Target, a UTRA domain-containing protein from Erysipelotrichaceae (possibly one domain of it): MYRIKRLYYLDGKPYIYFTHYLPGNIKLDHIEDDNAFSIYMQLYKNKQFISNFHDEFYIEEPEEYILKALELEKGPLLGRKRMTYNENGEVIEVSFAQYNTKIHHYVIDYQA

Starting binder, a nanobody of 126 residues: QVQLVESGGGLVQAGGSLRLSCAVSGRTSNIDFVGWFRQAPGKEREFVATILLAFDVPLYADSVKGRFTISRDTAKNMVFLQMNSLKIEDTALYYCAVSLPTEEVDVVDGDDADYWGQGTQVTVSS

A model of the two together, with the target as the first chain:
């Protein structure tokens, strides 16, 4: 199992703190300085094809080290738990994210 | 400063079930995950299952998905691994392990937990 932490910047400001957990026997290339997108590319390279996500959103008081990384003094922040599934219904990635929504809102566009 | 004591190993026929237990004691605040790992003779230690203590999220290796279930009793600081439909290839020494949070970003952590138990033997016979 791998644990990968990423800090995503938007216009030079720290926007999202990511923690990814990968359960499979995955060969990871050098993914230093990559964003959450490169994590999904690593899954693809290891023949783990994403079928769907399950997302849970919550308001949290994050740990101090998360606030420091995001250059914030206090919460609360928007939290997201994501379960990523392959075509066989297996969990291939679990992630937790903390969003500074003052920099940018979390936007979801659905098609009906 | 975290002590881990596994129990529940033994001999079982293929297709049978076992339940492993891990007692977690010592400084149990600030734990990222508790997990199970296994090592068969002459093989590398491999990940089996973990429970992420943020929201008690379970995570499984591909080889055990649908057969094994990890769970936690928070009041007793116990972690369990229910192993069903056991196969001969599940024979191994099973370790309970604890990982503490890492605060550093842009770091990839492997199968290297911070604290390990002594292990409990699971032997699956035909």
């Amino acid at each position: 199992m791998y644990r990968i932490k990423r800090l995503y910047y938007l216009d030079g400001k720290p926007y999202i703190y990511f923690t990814h957990y990968l359960p499979g026997n995955i060969k990871l290339d050098h993914i230093e300085d990559d964003n959450a997108f490169s994590i999904y590319m690593q899954l693809y390279k290891n023949k783990q094809f994403i079928s769907n996500f399950h997302d849970e959103f919550y308001i949290e008081e994050p740990e101090e080290y998360i606030l420091k990384a995001l250059e914030l003094e206090k919460g609360p922040l928007l939290g997201r738990k994501r379960m990523t599934y392959n075509e066989n219904g297996e969990v291939i990635e679990v992630s937790f994210a903390q969003y500074n929504t003052k920099i940018h809102h979390y936007v979801i566009d659905y098609q009906a | 400063q975290v002590q881990l004591v596994e129990s529940g190993g033994g001999l079982v026929q293929a297709g049978g079930s076992l339940r492993l237990s891990c007692a977690v004691s010592g400084r149990t605040s600030n734990i990222d995950f508790v997990g199970w790992f296994r090592q068969a003779p002459g093989k590398e230690r491999e990940f089996v299952a973990t429970i992420l203590l943020a929201f008690d999220v379970p995570l499984y290796a591909d080889s055990v998905k649908g057969r094994f279930t990890i769970s936690r009793d928070t009041a007793k600081n116990m972690v369990f691994l229910q192993m069903n439909s056991l196969k001969i290839e599940d024979t191994a020494l099973y370790y309970c392990a604890v990982s503490l949070p890492t605060e550093e970003v842009d770091v990839v952590d492997g199968d290297d937990a911070d604290y390990w138990g002594q292990g409990t033997q699971v032997t699956v016979s035909s």

The site consists mostly of target strands. The nanobody's CDR3 hydrogen-bonds along the stretch containing target R3 and K5, while CDR2 covers a largely hydrophobic patch around target Y21, Y58, V94 and F96. Binder D32 in CDR1 forms a salt bridge with target R3, and binder F33, F47 and T50 gather around target M1. Numbering is sequential along each chain, not by an antibody scheme.

All structures and binding outcomes here come from a prediction model, not from measurement. Each mutant is built on and compared with the baseline, the best design up to that point.

F33Y, in CDR1, is predicted to bind more tightly and becomes the baseline. The ring packs on target M1 with or without the hydroxyl. Elsewhere, binder D32 loses its packing on target R3, and binder D106 sits near the like-charged target D34. These contacts do not explain the gain.

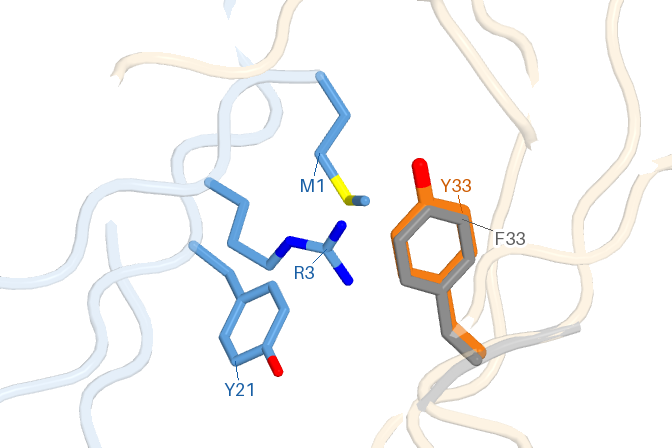
F33Y beside target M1, R3 and Y21, with the old side chain in gray, the new one in orange and target residues in blue. Here and below, any dashes link polar atoms that lie close in one sampled model; a bond that most other predictions lack is treated as absent in the text.

With D32T, Y33I and D109S, predicted affinity falls sharply, and the model cannot place the binder reliably. In the baseline, both aspartates form salt bridges with target R3, and Y33 lies against target M1. Removing both acids may leave the arginine poorly compensated, though the lost ring could also matter.

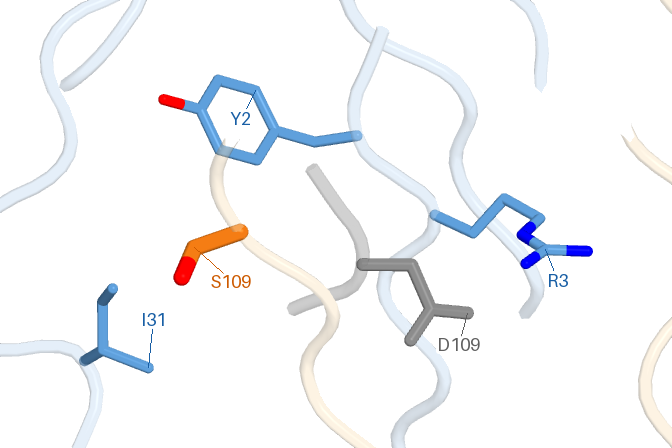
D109S with target Y2, R3 and I31.

E104K, D109L and G110E, all in CDR3, leave predicted affinity about level, so the baseline stays. Position 104 only grazes the target with either charge. L109 gives up the salt bridge to target R3 but keeps the backbone hydrogen bond and packing, while E110 gains packing on target Y2. That salt bridge appears dispensable, at least in this combination.

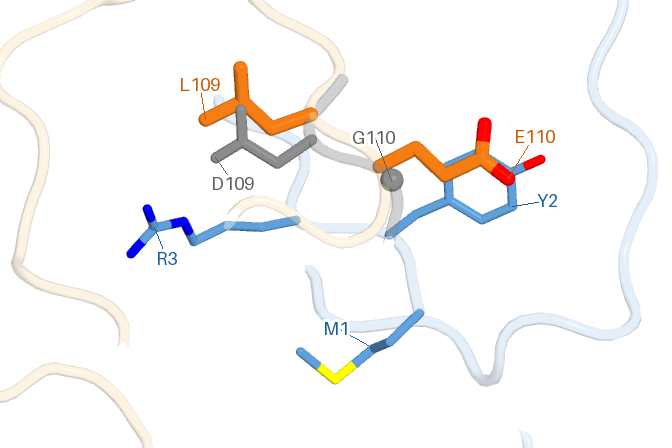
D109L and G110E with target M1, Y2 and R3.

The mutant carrying F55L, L59S and D106S is predicted to bind far more weakly, with no dependable pose. Baseline F55 rests on target Y58, K81 and F96, L59 covers target Y21, P23 and V94, and D106 pairs with target R6. The changes plausibly thin the hydrophobic cover while also removing a salt bridge.

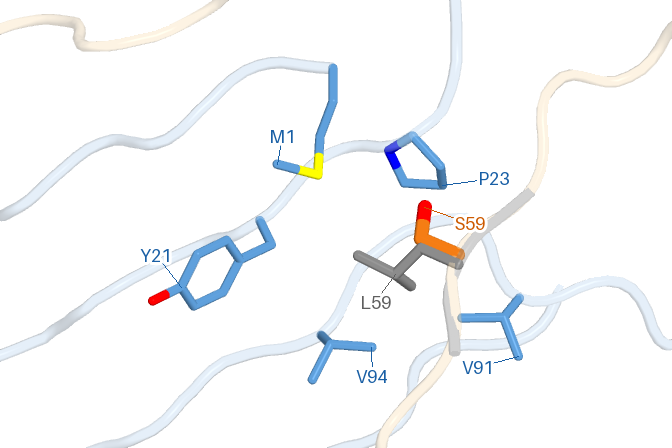
L59S, laid onto the earlier design's pose, with target M1, Y21, P23, V91 and V94.

T102D, V107F and D111S bring a large fall in predicted affinity. D102 keeps the backbone hydrogen bond to target K5, but S111 lets go of target M1. F107 packs on target Y2, I4, L28 and I31, the patch binder V108 occupied. V108 loses contact with target I4 and I31, and binder D109 loses its backbone pairing with target R3. The new ring may be displacing its neighbors.

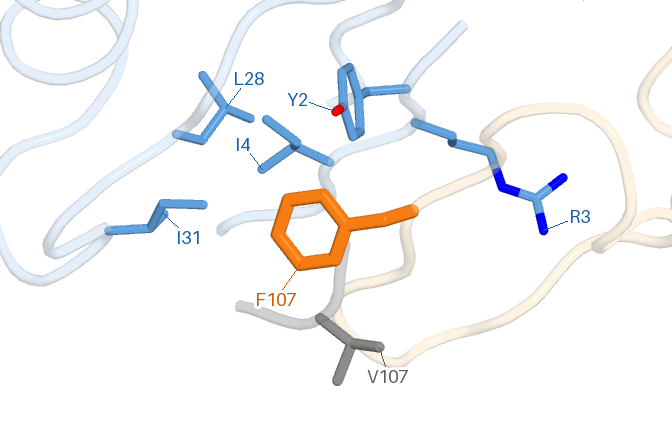
V107F, with the old binder laid onto the new pose, beside target Y2, R3, I4, L28 and I31.

P101K makes no appreciable difference to predicted affinity and is not kept. The proline only brushes target R3 and Y65, whereas the lysine forms a salt bridge with target E63. Such a pair may gain little if it competes with water at the rim.

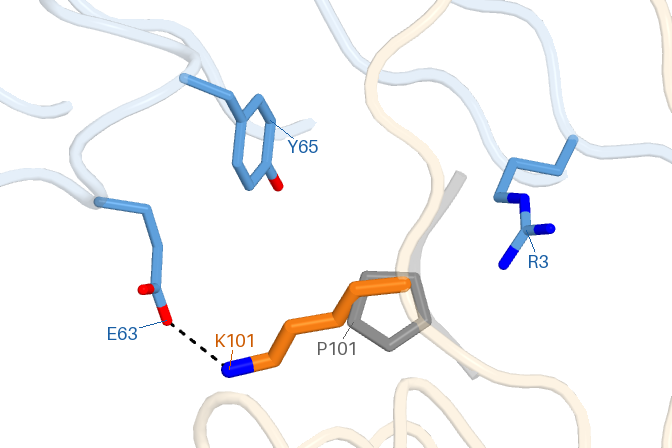
P101K with target R3, E63 and Y65.

T102S is predicted to bind more weakly. Both residues make the same backbone hydrogen bond to target K5, so the contacts offer no explanation. Threonine's branched side chain may help hold CDR3 in shape.

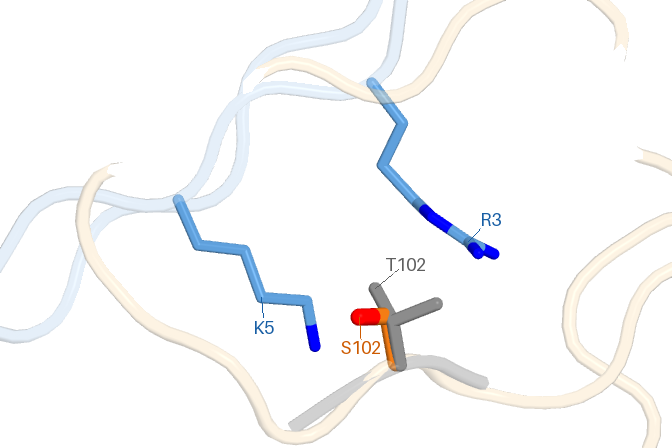
T102S with target R3 and K5.

For D32I, D106V and V108R, predicted affinity drops steeply and no reliable pose emerges. The changes remove the acids that pair with target R3 and R6. They also put a long, charged side chain where V108 nestles among target Y2, I4, L28 and I31. Any of these could be costly.

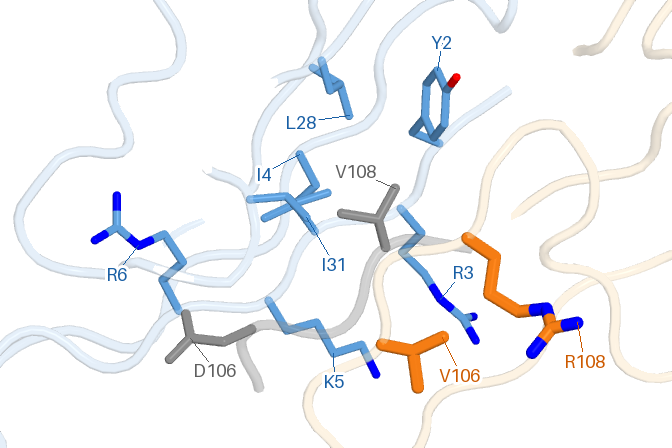
V108R and D106V with target Y2, R3, I4, K5, R6, L28 and I31.

F55R, E104S and D109E are together predicted to bind about as tightly as the baseline, which is retained. R55 packs on target Y58, K81 and F96 as the phenylalanine did, perhaps using its long stem and flat tip. E109 preserves the contacts with target R3, and position 104 remains marginal.

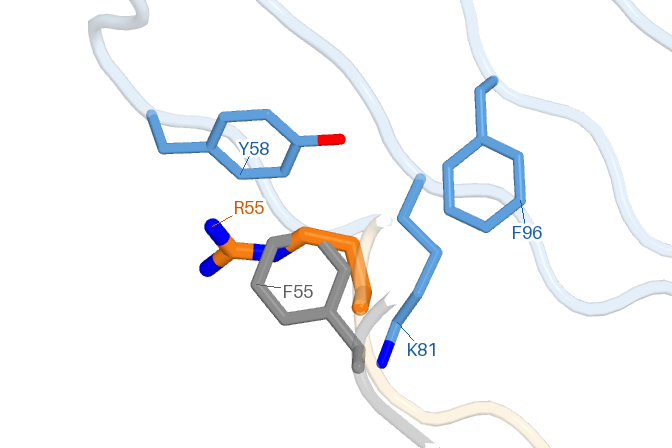
F55R with target Y58, K81 and F96.

L59V, L100W and T102Y lower predicted affinity. The shorter V59 touches target M1 instead of covering Y21, P23 and V94. W100 keeps its backbone hydrogen bond to target R3. Y102 packs on target R3 and K5 and bonds to the R3 backbone, while binder S99 loses its bond to that arginine. The added packing seems not to repay these losses.

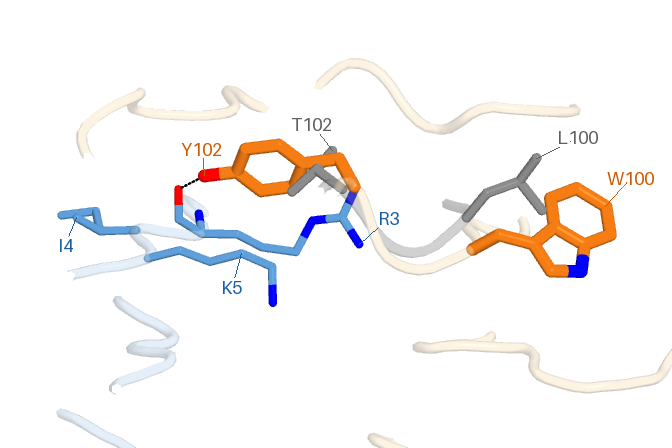
T102Y and L100W with target R3, I4 and K5.

With L52V, S99V and L100V, predicted affinity holds roughly steady, and the baseline stands. V52 keeps target Y21 but no longer reaches V94 or F96. V99 cannot make serine's hydrogen bond to target R3, though the backbone bond from position 100 survives. New contacts, including a backbone hydrogen bond from binder A54 to target K81, may compensate.

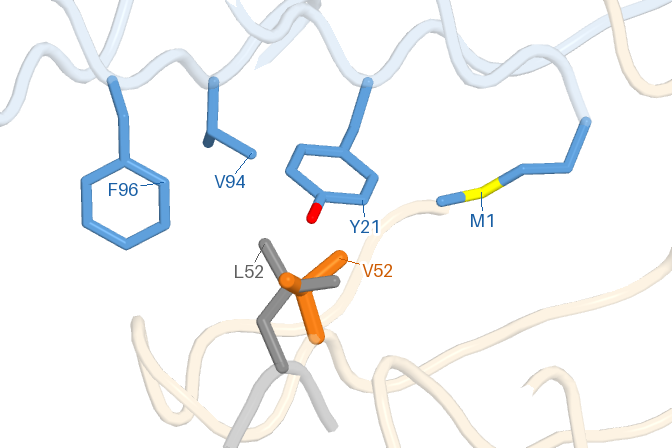
L52V with target M1, Y21, V94 and F96.

Y33M, A54Y and V107E give a mutant predicted to bind much more weakly, and its placement is uncertain. It loses the ring on target M1, adds a bulky ring where alanine met target F96, and puts a charge near target I4. Their separate effects are unknown.

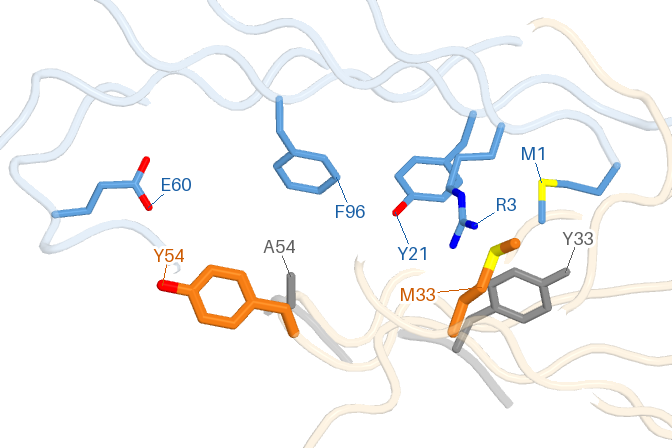
Y33M and A54Y with target M1, R3, Y21, E60 and F96.

Predicted affinity falls a long way with A54D, S99A and D111F. D54 has no stable contact where alanine packed on target F96, possibly because nearby target E60 repels it. A99 loses the hydrogen bond to target R3, and F111 bonds to the target M1 backbone through its own main chain.

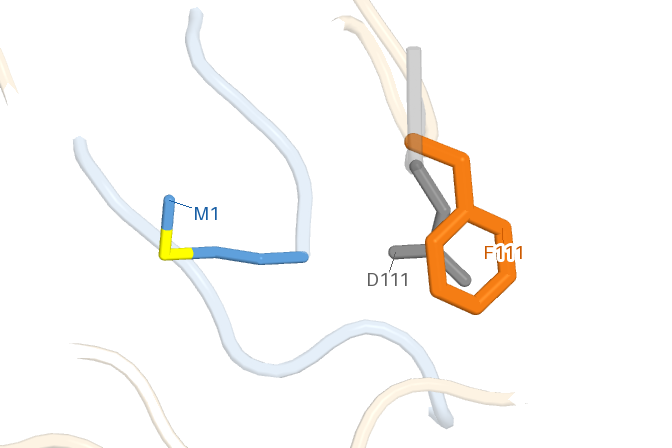
D111F with target M1.

A54K, V107T and G110P raise predicted affinity greatly, and all three enter the baseline. K54 packs on target Y58 and F96 and forms a salt bridge with E60, a good match for lysine's nonpolar stem and charged tip. T107 pairs backbone to backbone with target K5, which valine only skimmed. P110 packs on target Y2 and may stiffen the loop. Binder T102 also gains a hydrogen bond to target K5. No single change can be given the credit.

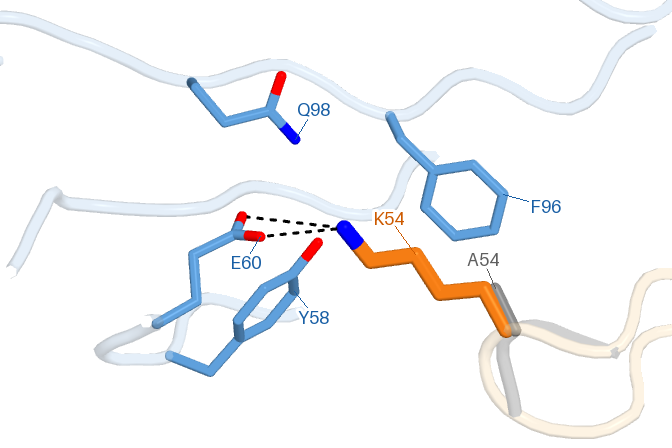
A54K with target Y58, E60, F96 and Q98.

T50Q, E103R and T107Y cause a steep fall in predicted affinity and leave the pose unresolved. In the baseline, T50 packs on target M1, E103 lies against target Y65, and T107 pairs with the target K5 backbone. Each replacement is larger, so crowding is a plausible cause.

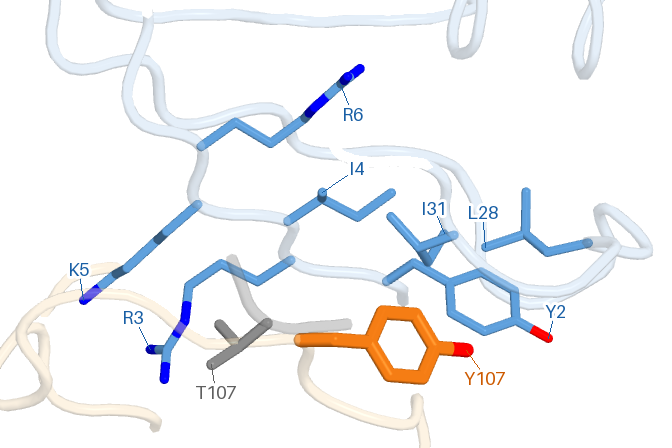
T107Y with target Y2, R3, I4, K5, R6, L28 and I31.

S99E, T102S and D106E are together predicted to bind more weakly. E99 and E106 gain salt bridges to target R3 and R6 respectively, but S102 keeps only its backbone bond to target K5. Binder V108 and P110 lose their packing on target Y2, and binder D62 sits near the like-charged target E90. T102S was unfavorable alone and may contribute here.

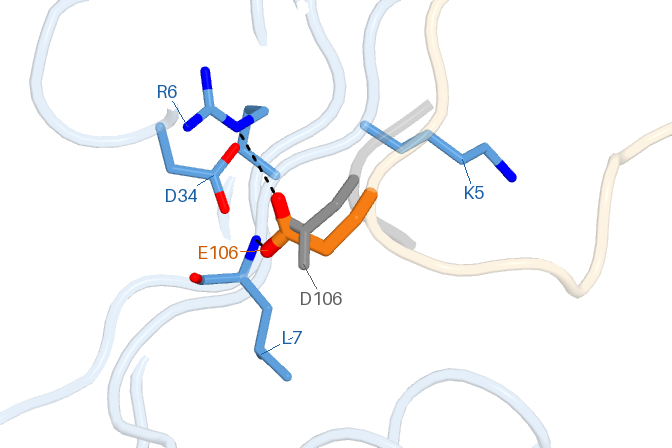
D106E with target K5, R6, L7 and D34.

The best design carries F33Y, A54K, V107T and G110P. It has a confidently modelled interface and is predicted to bind far more tightly than the starting nanobody.

Final sequence: QVQLVESGGGLVQAGGSLRLSCAVSGRTSNIDYVGWFRQAPGKEREFVATILLKFDVPLYADSVKGRFTISRDTAKNMVFLQMNSLKIEDTALYYCAVSLPTEEVDTVDPDDADYWGQGTQVTVSS

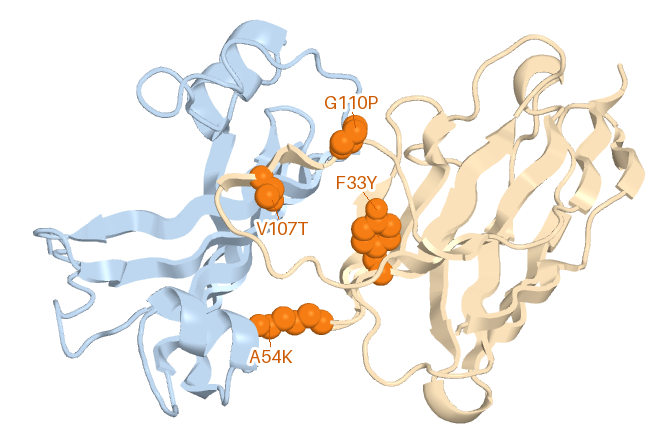
The final complex, with the target in pale blue, the binder in pale orange and side chains that differ from the start as orange spheres.

For this target, the predictions favor a CDR3 whose backbone pairs with target M1, R3 and K5 through binder positions 106, 107, 109 and 111. They favor threonine at 102, a compact residue at 107, valine at 108 against target Y2, I4 and I31, and proline at 110. Elsewhere on the binder, they favor an acid at 32 facing target R3, tyrosine at 33 on target M1, and lysine at 54 reaching past target F96 to E60. Leucine at 59 and a large side chain at 55 cover the hydrophobic patch. Positions 101, 104 and 109 appear more tolerant of side-chain changes.

The predictions argue against serine at 102 and, less directly, against rings or an acid at 107, arginine at 108, an acid at 54, shortening 59 or removing the charge at 32. Added salt bridges do not reliably raise predicted affinity. Only the preferences for Y33 over phenylalanine and T102 over serine are isolated by single changes, and the other favored residues are inferred from contacts and combined mutants.